User: The target is glutamate--cysteine ligase from Lentilactobacillus.

Target sequence: MDVLQVAFLWDTFVKTKDGGQMKQAKEVSDFINSTVGLEVETQRINQNGELSHKAYPKGLLNERKHHFIKNDFLETQSELITPPTKTTLKGLKYLGVYHQALRSELAAKEYLWPYSMPPKLKADHSDIVIAQTDPKSYEYRQQVAKIRKIERTAETGVHVNIGFTKKAIRDLTAQDANVSIDELYLQAAVGFMRYRWLLTYLFGATPVAFNNYFSPDTEVPVGPVRSLRNSHFGFGNGFISSYQSIQQYVDGILKAVDDKQLIAQREYYGTVRLKRSDNVSDLLTKGIAYLELRIYDLDPFEPLGVS

Starting minibinder: SKELQYELLFIIVKIVMELQRNNPRLKKILKSGDTKEEFISKFKKGLKEDGIDPDDFSPEQYDEFYEFYIFILERL

Backbone model:
Amino acid sequence: MDVLQVAFLWDTFVKTKDGGQMKQAKEVSDFINSTVGLEVETQRINQNGELSHKAYPKGLLNERKHHFIKNDFLETQSELITPPTKTTLKGLKYLGVYHQALRSELAAKEYLWPYSMPPKLKADHSDIVIAQTDPKSYEYRQQVAKIRKIERTAETGVHVNIGFTKKAIRDLTAQDANVSIDELYLQAAVGFMRYRWLLTYLFGATPVAFNNYFSPDTEVPVGPVRSLRNSHFGFGNGFISSYQSIQQYVDGILKAVDDKQLIAQREYYGTVRLKRSDNVSDLLTKGIAYLELRIYDLDPFEPLGVS
Amino acid sequence: SKELQYELLFIIVKIVMELQRNNPRLKKILKSGDTKEEFISKFKKGLKEDGIDPDDFSPEQYDEFYEFYIFILERL
């Protein structure tokens, strides 16, 4: 469900952008070369910092089938999903509105957990309740719970979705007319993988946030750089596909599912994902729509002053 | 090509910089005026603090990290 909703938003954006709908005669934006979407996961906790035992807020049930706030893997877990925006500031404004809407629906003495690491969990896992959103997602999540460490599903993360504008594509291909849009996205993904440790050095965060940040030896991080120091986390099975071509990327994921290294395509938690839809094969037939960067320790609420 | 990757990565860098615009670590590094040798020394120290063995990277990889660092500085 989460992948479908995000893919739907980006597919709609790609179609309208390519068709010229909503074009502006004047674009005044710091992101004239790209668009950005934010996905932020959070947990409901009680006053003791434990997972809430209260049901998912009825006011947030997706009866109107909107795509912006949804119940994620766990009953206590919400995902905030911004639309694509031409500036990061506009994306953060959407995120602030959604965060406030989520807060307004909390029960008495319920709070939002502010960290990527899970809150304190009971040893018997009785406080971990899988969300019953749709049957297909519920079945998948039950399979994950049988095979993986269920406590890691209580981790929360940040995804940054990045799309190139027509202007960015023209500017980047001006020197080489043979470079396709798909090649631009693929080269960006390869570059992100290659230079991730420089980005870690500059920003003090690990772009690869696949694991539970909190290890048994580490408490709450003191600052935004703590995740870089403890990259002991495994999320999923450690599988990394090939980024040499879209065909190899797709084939690698499909083979991993066939070989049961992955439970399903959606379990691929690479540092960067090539995105179009919930079916990885659509990358071959429809091309790449956007990149998804999994950035674990970013606090997207800090710039807004709502942390 | 490497040049294309740098341009594409710089778009990503700008987005992440906007998301972390009040990051004092980033501000300090960008204004340091480090030589190549100073950059590599500080970068290796950071790797060690992150639990990564600096010897896992070749001298050529350190040159590439520095080249991209300079590419970023020149475009800011």

Advisor: Every structure and outcome here is a prediction, with no binding measurements behind it.

User: In the binder, what about tyrosine in place of Leu8, tryptophan in place of Gln20 and methionine in place of Ile29? Leu8 rests on the target's Phe164, Leu184, Gln187 and Ala188, Gln20 grazes its Phe203, and Ile29 meets its Tyr201 and Leu202.

Advisor: The calculation disfavors this variant, so the starting design remains the incumbent. Trp20 reaches the target's Tyr296 and Val306, and Met29 keeps the same partners, but Tyr8 loses Phe164. The ring may fit poorly there, though no substitution is tested alone.

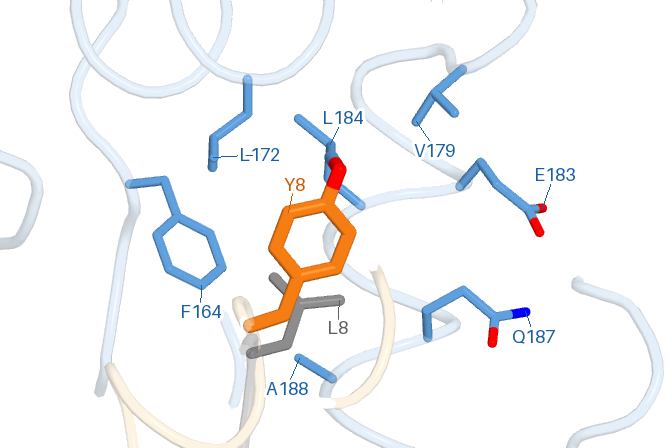
Tyrosine in place of Leu8 near the target's Phe164 and Leu184, with the old side chain gray, the new orange and target residues blue. These views use one predicted model apiece and draw its polar contacts as dashes; the discussion ignores those that don't recur across predictions.

User: Methionine in place of Lys42, isoleucine in place of Phe43 and valine in place of Phe65? Lys42 contacts the target's Tyr201, Phe43 its Trp197, Leu198 and Tyr201, and Phe65 its Tyr195.

Advisor: These are predicted to be severely damaging, and no reliable binding arrangement emerges. Removing two rings probably leaves this aromatic surface poorly covered.

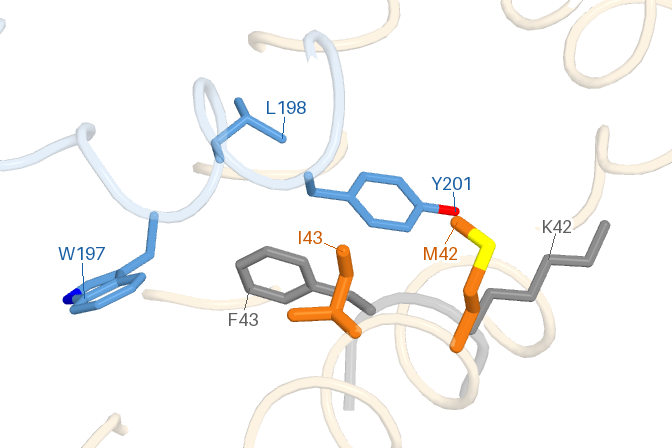
Isoleucine in place of Phe43 and methionine in place of Lys42, overlaid on the earlier pose by the target's Trp197 and Tyr201.

User: Phenylalanine in place of Arg25, which hydrogen-bonds to the backbone of the target's Tyr201, and tyrosine in place of Ile52, which touches its Trp197?

Advisor: The pair is predicted to be advantageous and becomes the incumbent. Phe25 trades the hydrogen bond for packing against the target's Arg226, while Tyr52 stays on Trp197. The broader rings may bury more surface.

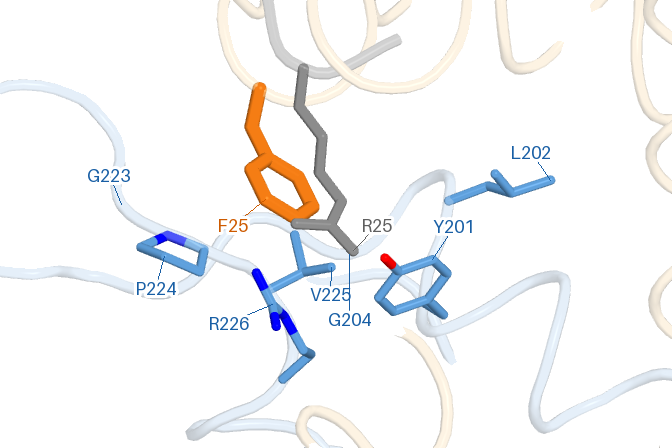
Phenylalanine in place of Arg25, near the target's Tyr201 and Arg226.

User: Phenylalanine in place of Tyr6, and glutamine in place of Asn23? Tyr6 both packs against and hydrogen-bonds to the target's Tyr195, while Asn23 skims its Gly204.

Advisor: The calculation strongly disfavors this. The binder shifts, Phe6 keeps the packing without the hydrogen bond, and Gln23 finds no lasting partner. The missing hydroxyl may have helped position the first helix.

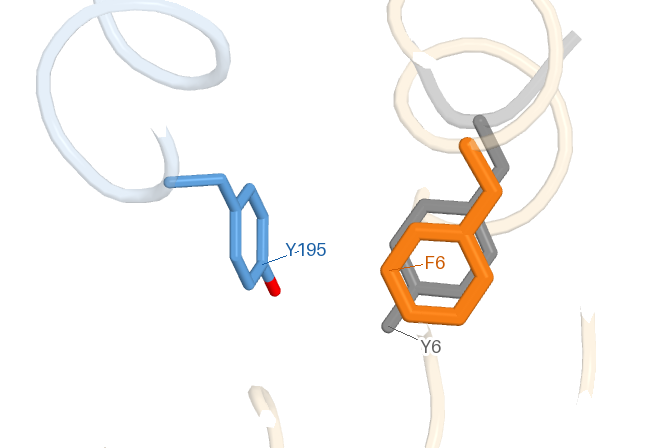
Phenylalanine in place of Tyr6 at the target's Tyr195, with the old binder overlaid on the new pose.

User: Tyrosine in place of Gln5, and glutamine in place of Lys42? Gln5 hydrogen-bonds to the target's Gln187 and touches Gly191, whereas Lys42 now only brushes its Tyr201.

Advisor: This variant is predicted to be very damaging. Tyr5 lies against the target's Val190, Gly191 and Arg194, and Gln42 remains peripheral. The lost hydrogen bond may matter, but the contacts hardly explain so large a drop.

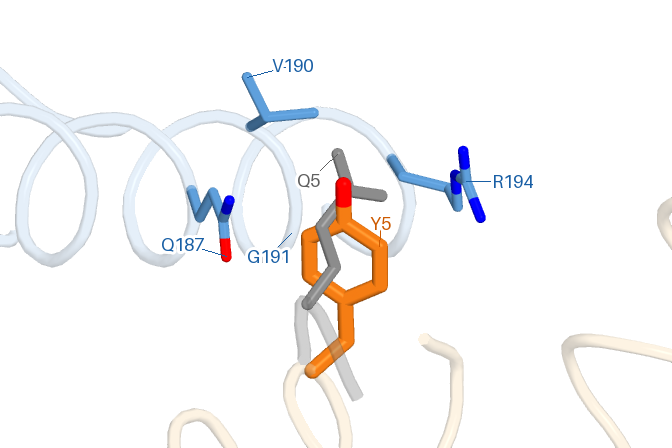
Tyrosine in place of Gln5, near the target's Gln187, Val190 and Arg194.

User: Isoleucine in place of Leu8, and isoleucine in place of Tyr52? Leu8 still sits by the target's Phe164, Leu184, Gln187 and Ala188, and Tyr52 by its Trp197.

Advisor: Together they are heavily disfavored. The binder moves, with Ile8 touching the target's Ile162 and Ala188, and Ile52 still on Trp197. Branching near the backbone may spoil the fit at position 8, although the lost ring could also contribute.

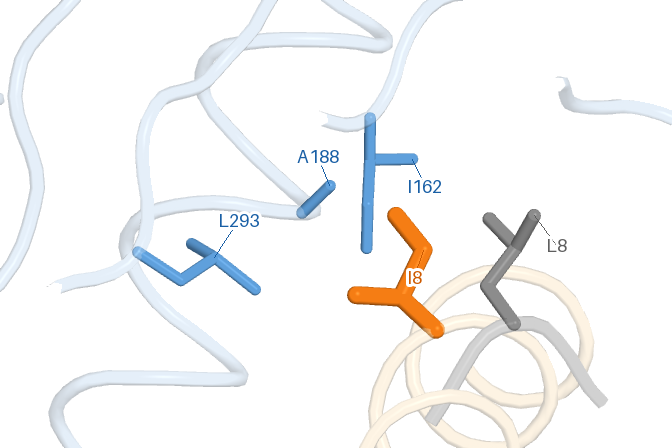
Isoleucine in place of Leu8 by the target's Ile162 and Ala188, with the old binder overlaid on the new pose.

User: Lysine in place of Leu26, which lies on the target's Leu202 and Phe203, and methionine in place of Phe57, which meets its Trp197?

Advisor: The predicted damage is large. In a shifted pose, Lys26 only grazes the target and Met57 has no stable contact with it. A charge probably suits the greasy patch poorly, and methionine lacks a flat face to offer tryptophan.

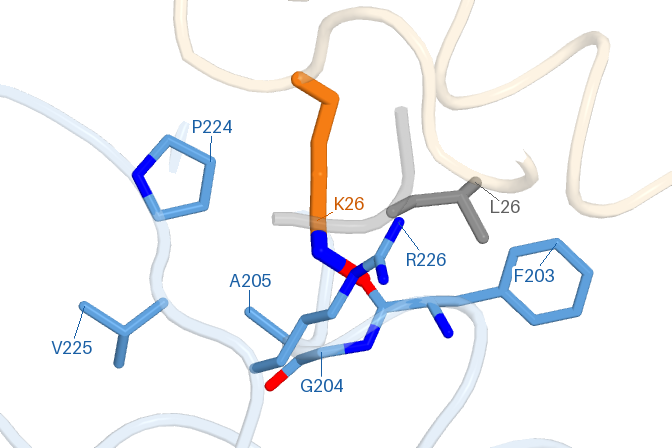
Lysine in place of Leu26 by the target's Phe203 and Ala205, with the old binder overlaid on the new pose.

User: Serine in place of Val13, glutamine in place of Glu18 and glycine in place of Phe57? The old residues touch the target's Phe203, Thr88 and Trp197, respectively.

Advisor: The calculation strongly disfavors the set and cannot place the binder with confidence. Serine and glycine remove nonpolar packing and might loosen the fold too.

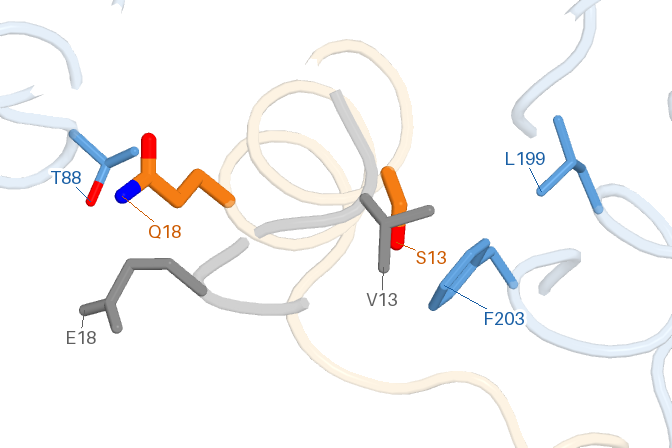
Glutamine in place of Glu18 and serine in place of Val13, overlaid on the earlier pose by the target's Thr88 and Phe203.

User: Glutamine in place of Glu38, serine in place of Gly46 and glutamine in place of Asp50? Only Asp50 has a steady partner, the target's Arg226.

Advisor: This variant is favored and takes over as incumbent. Ser46 touches the target's Tyr201, and Gln50 meets its Val225 and Ser231 while pairing backbones with His232. Gln38 stays off the interface. The third helix probably sits more snugly, though the credit cannot be divided.

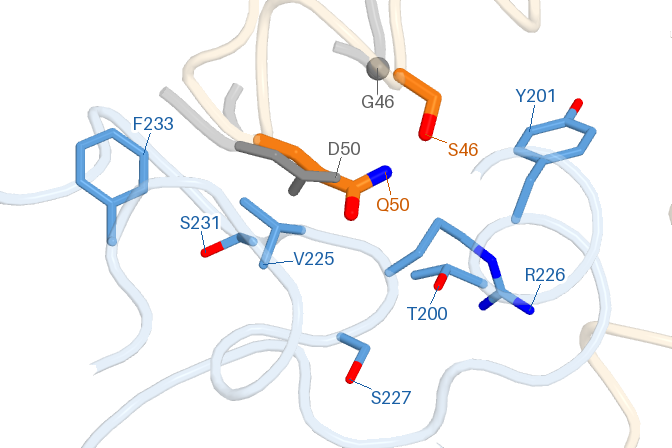
Glutamine in place of Asp50 and serine in place of Gly46, near the target's Tyr201, Val225 and Ser231.

User: Valine in place of Ile15, and tyrosine in place of Gln20? Ile15 contacts the target's Phe31, Val36 and Ile162. Gln20 touches its Phe203 and makes a backbone hydrogen bond to Ser307.

Advisor: These are predicted to be advantageous, and both enter the incumbent. Val15 keeps the same partners. Tyr20 packs against the target's Phe203, Tyr296, Asp299 and Val306 and hydrogen-bonds to the Asp297 backbone. A ring with a polar tip plausibly suits that mixed pocket.

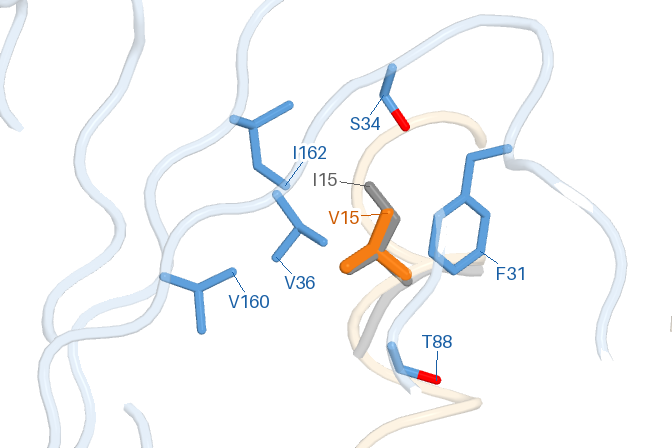
Valine in place of Ile15, near the target's Phe31, Val36 and Ile162.

User: Alanine in place of Ile12, asparagine in place of Arg21 and aspartate in place of Ile29? Ile12 nestles against the target's Ile162, Phe192 and Leu293. Arg21 hydrogen-bonds to its Ser307, close to the like-charged Lys26, and Ile29 covers its Tyr201 and Leu202.

Advisor: Severe damage is predicted, with no dependable pose. Alanine likely leaves a cavity, and aspartate brings charge to a nonpolar contact.

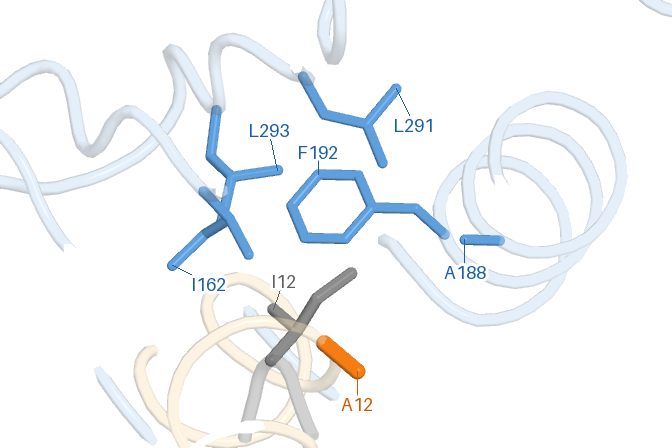
Alanine in place of Ile12, overlaid on the earlier pose by the target's Ile162, Phe192 and Leu293.

User: Tyrosine in place of Ile11, lysine in place of Ile12 and glutamine in place of Arg21? Ile11 touches the target's Asn33 and Phe164, Ile12 its hydrophobic pocket, and Arg21 its Ser307.

Advisor: The calculation disfavors these by a wide margin. Tyr11 and Gln21 scarcely reach the target, while Lys12 sits against its Ile162 and Phe192. Burying that charge is probably costly.

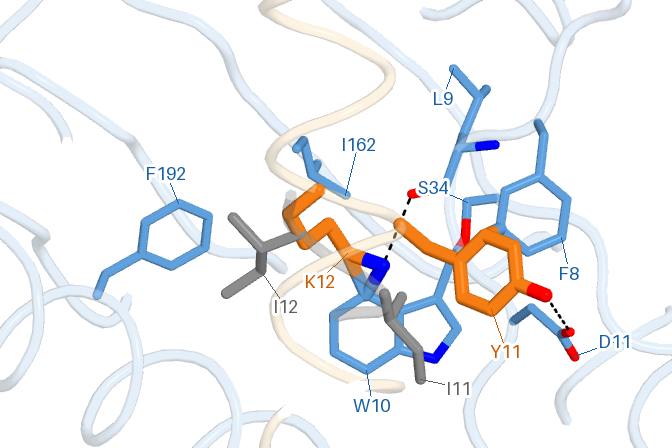
Lysine in place of Ile12 and tyrosine in place of Ile11, with the target's Trp10, Ile162 and Phe192.

User: Glutamine in place of Asn22, which hydrogen-bonds to the target's Glu302 and Ser307, and phenylalanine in place of Gly51, which grazes its His232 and Phe233?

Advisor: The pair is predicted to be highly damaging. Gln22 touches Ser307 but loses both hydrogen bonds, Phe51 gains little, and the binder's Gln50 and Tyr52 lose contacts with the target's His232. These loops may need asparagine's shorter reach and glycine's flexibility.

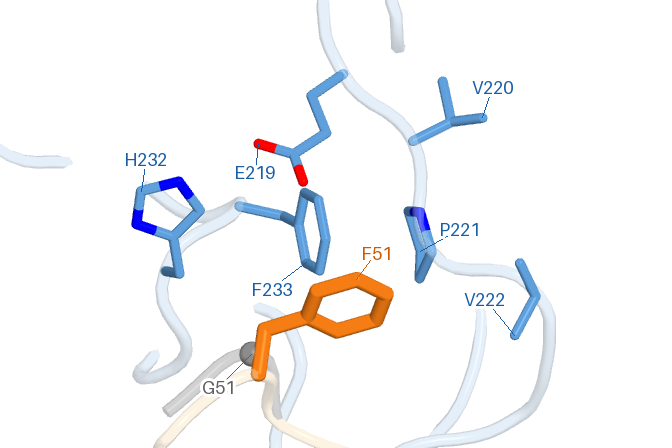
Phenylalanine in place of Gly51, near the target's Val222 and His232.

User: Glutamine in place of Tyr20, and phenylalanine in place of Ile29? Tyr20 spans the pocket between the target's Phe203 and Asp297, and Ile29 rests on its Tyr201 and Leu202.

Advisor: This variant is disfavored. Phe29 retains both partners, but Gln20 keeps only Phe203, and the binder's Asn22 and Asn23 lose hydrogen bonds. That suggests tyrosine helps anchor the adjoining loop, though Phe29 may share the blame.

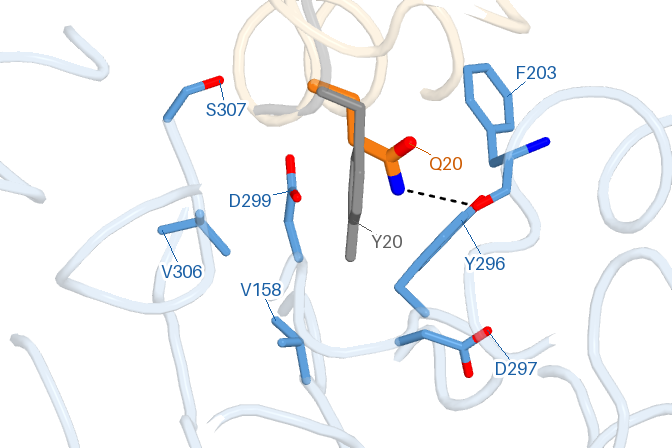
Glutamine in place of Tyr20, near the target's Phe203, Tyr296 and Asp297.

User: Threonine in place of Val15, and lysine in place of Arg21? Val15 meets the target's Phe31, Val36 and Ile162, and Arg21 hydrogen-bonds to its Ser307.

Advisor: These are predicted to be tolerated, with little net change, so the incumbent stands. Thr15 preserves the packing and adds a hydrogen bond to the target's Ser34, while Lys21 only skims Ser307. Gain and loss may cancel.

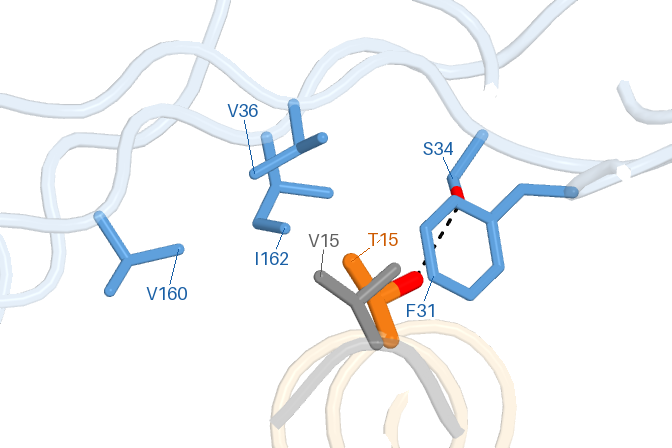
Threonine in place of Val15, near the target's Phe31, Ser34 and Val36.

User: Which design comes out best, and what does this target want?

Advisor: The incumbent, carrying Val15, Tyr20, Phe25, Gln38, Ser46, Gln50 and Tyr52, is strongly favored over the start and has a confidently predicted interface.

Its sequence: SKELQYELLFIIVKVVMELYRNNPFLKKILKSGDTKEQFISKFKKSLKEQGYDPDDFSPEQYDEFYEFYIFILERL

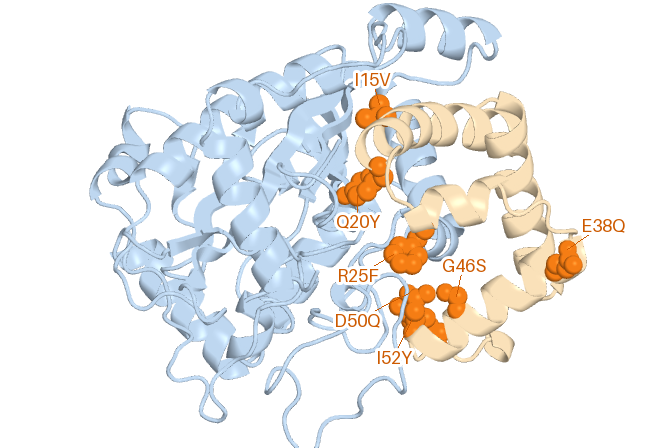
The final complex, with the target pale blue, the binder pale orange and side chains that differ from the start as orange spheres.

The predictions favor a nonpolar face on the binder's first helix: leucine at 8, isoleucine at 12 and a branched side chain at 15, against the target's Phe164, Phe192 and Ile162. Tyrosines at binder positions 6 and 20 supply both packing and hydrogen bonds. Aromatics at 43, 52, 57 and 65, with aliphatics at 26 and 29, cover the target's stretch from Tyr195 to Phe203. At the edges, the favored binder has Gln5, Asn22, Phe25, Ser46, Gln50 and Gly51.

Since substitutions came in groups, these preferences are inferences. The calculations argue against charges at binder positions 12, 26 and 29, shrinking the aromatic anchors, and bulky rings at 5, 8, 11 or 51.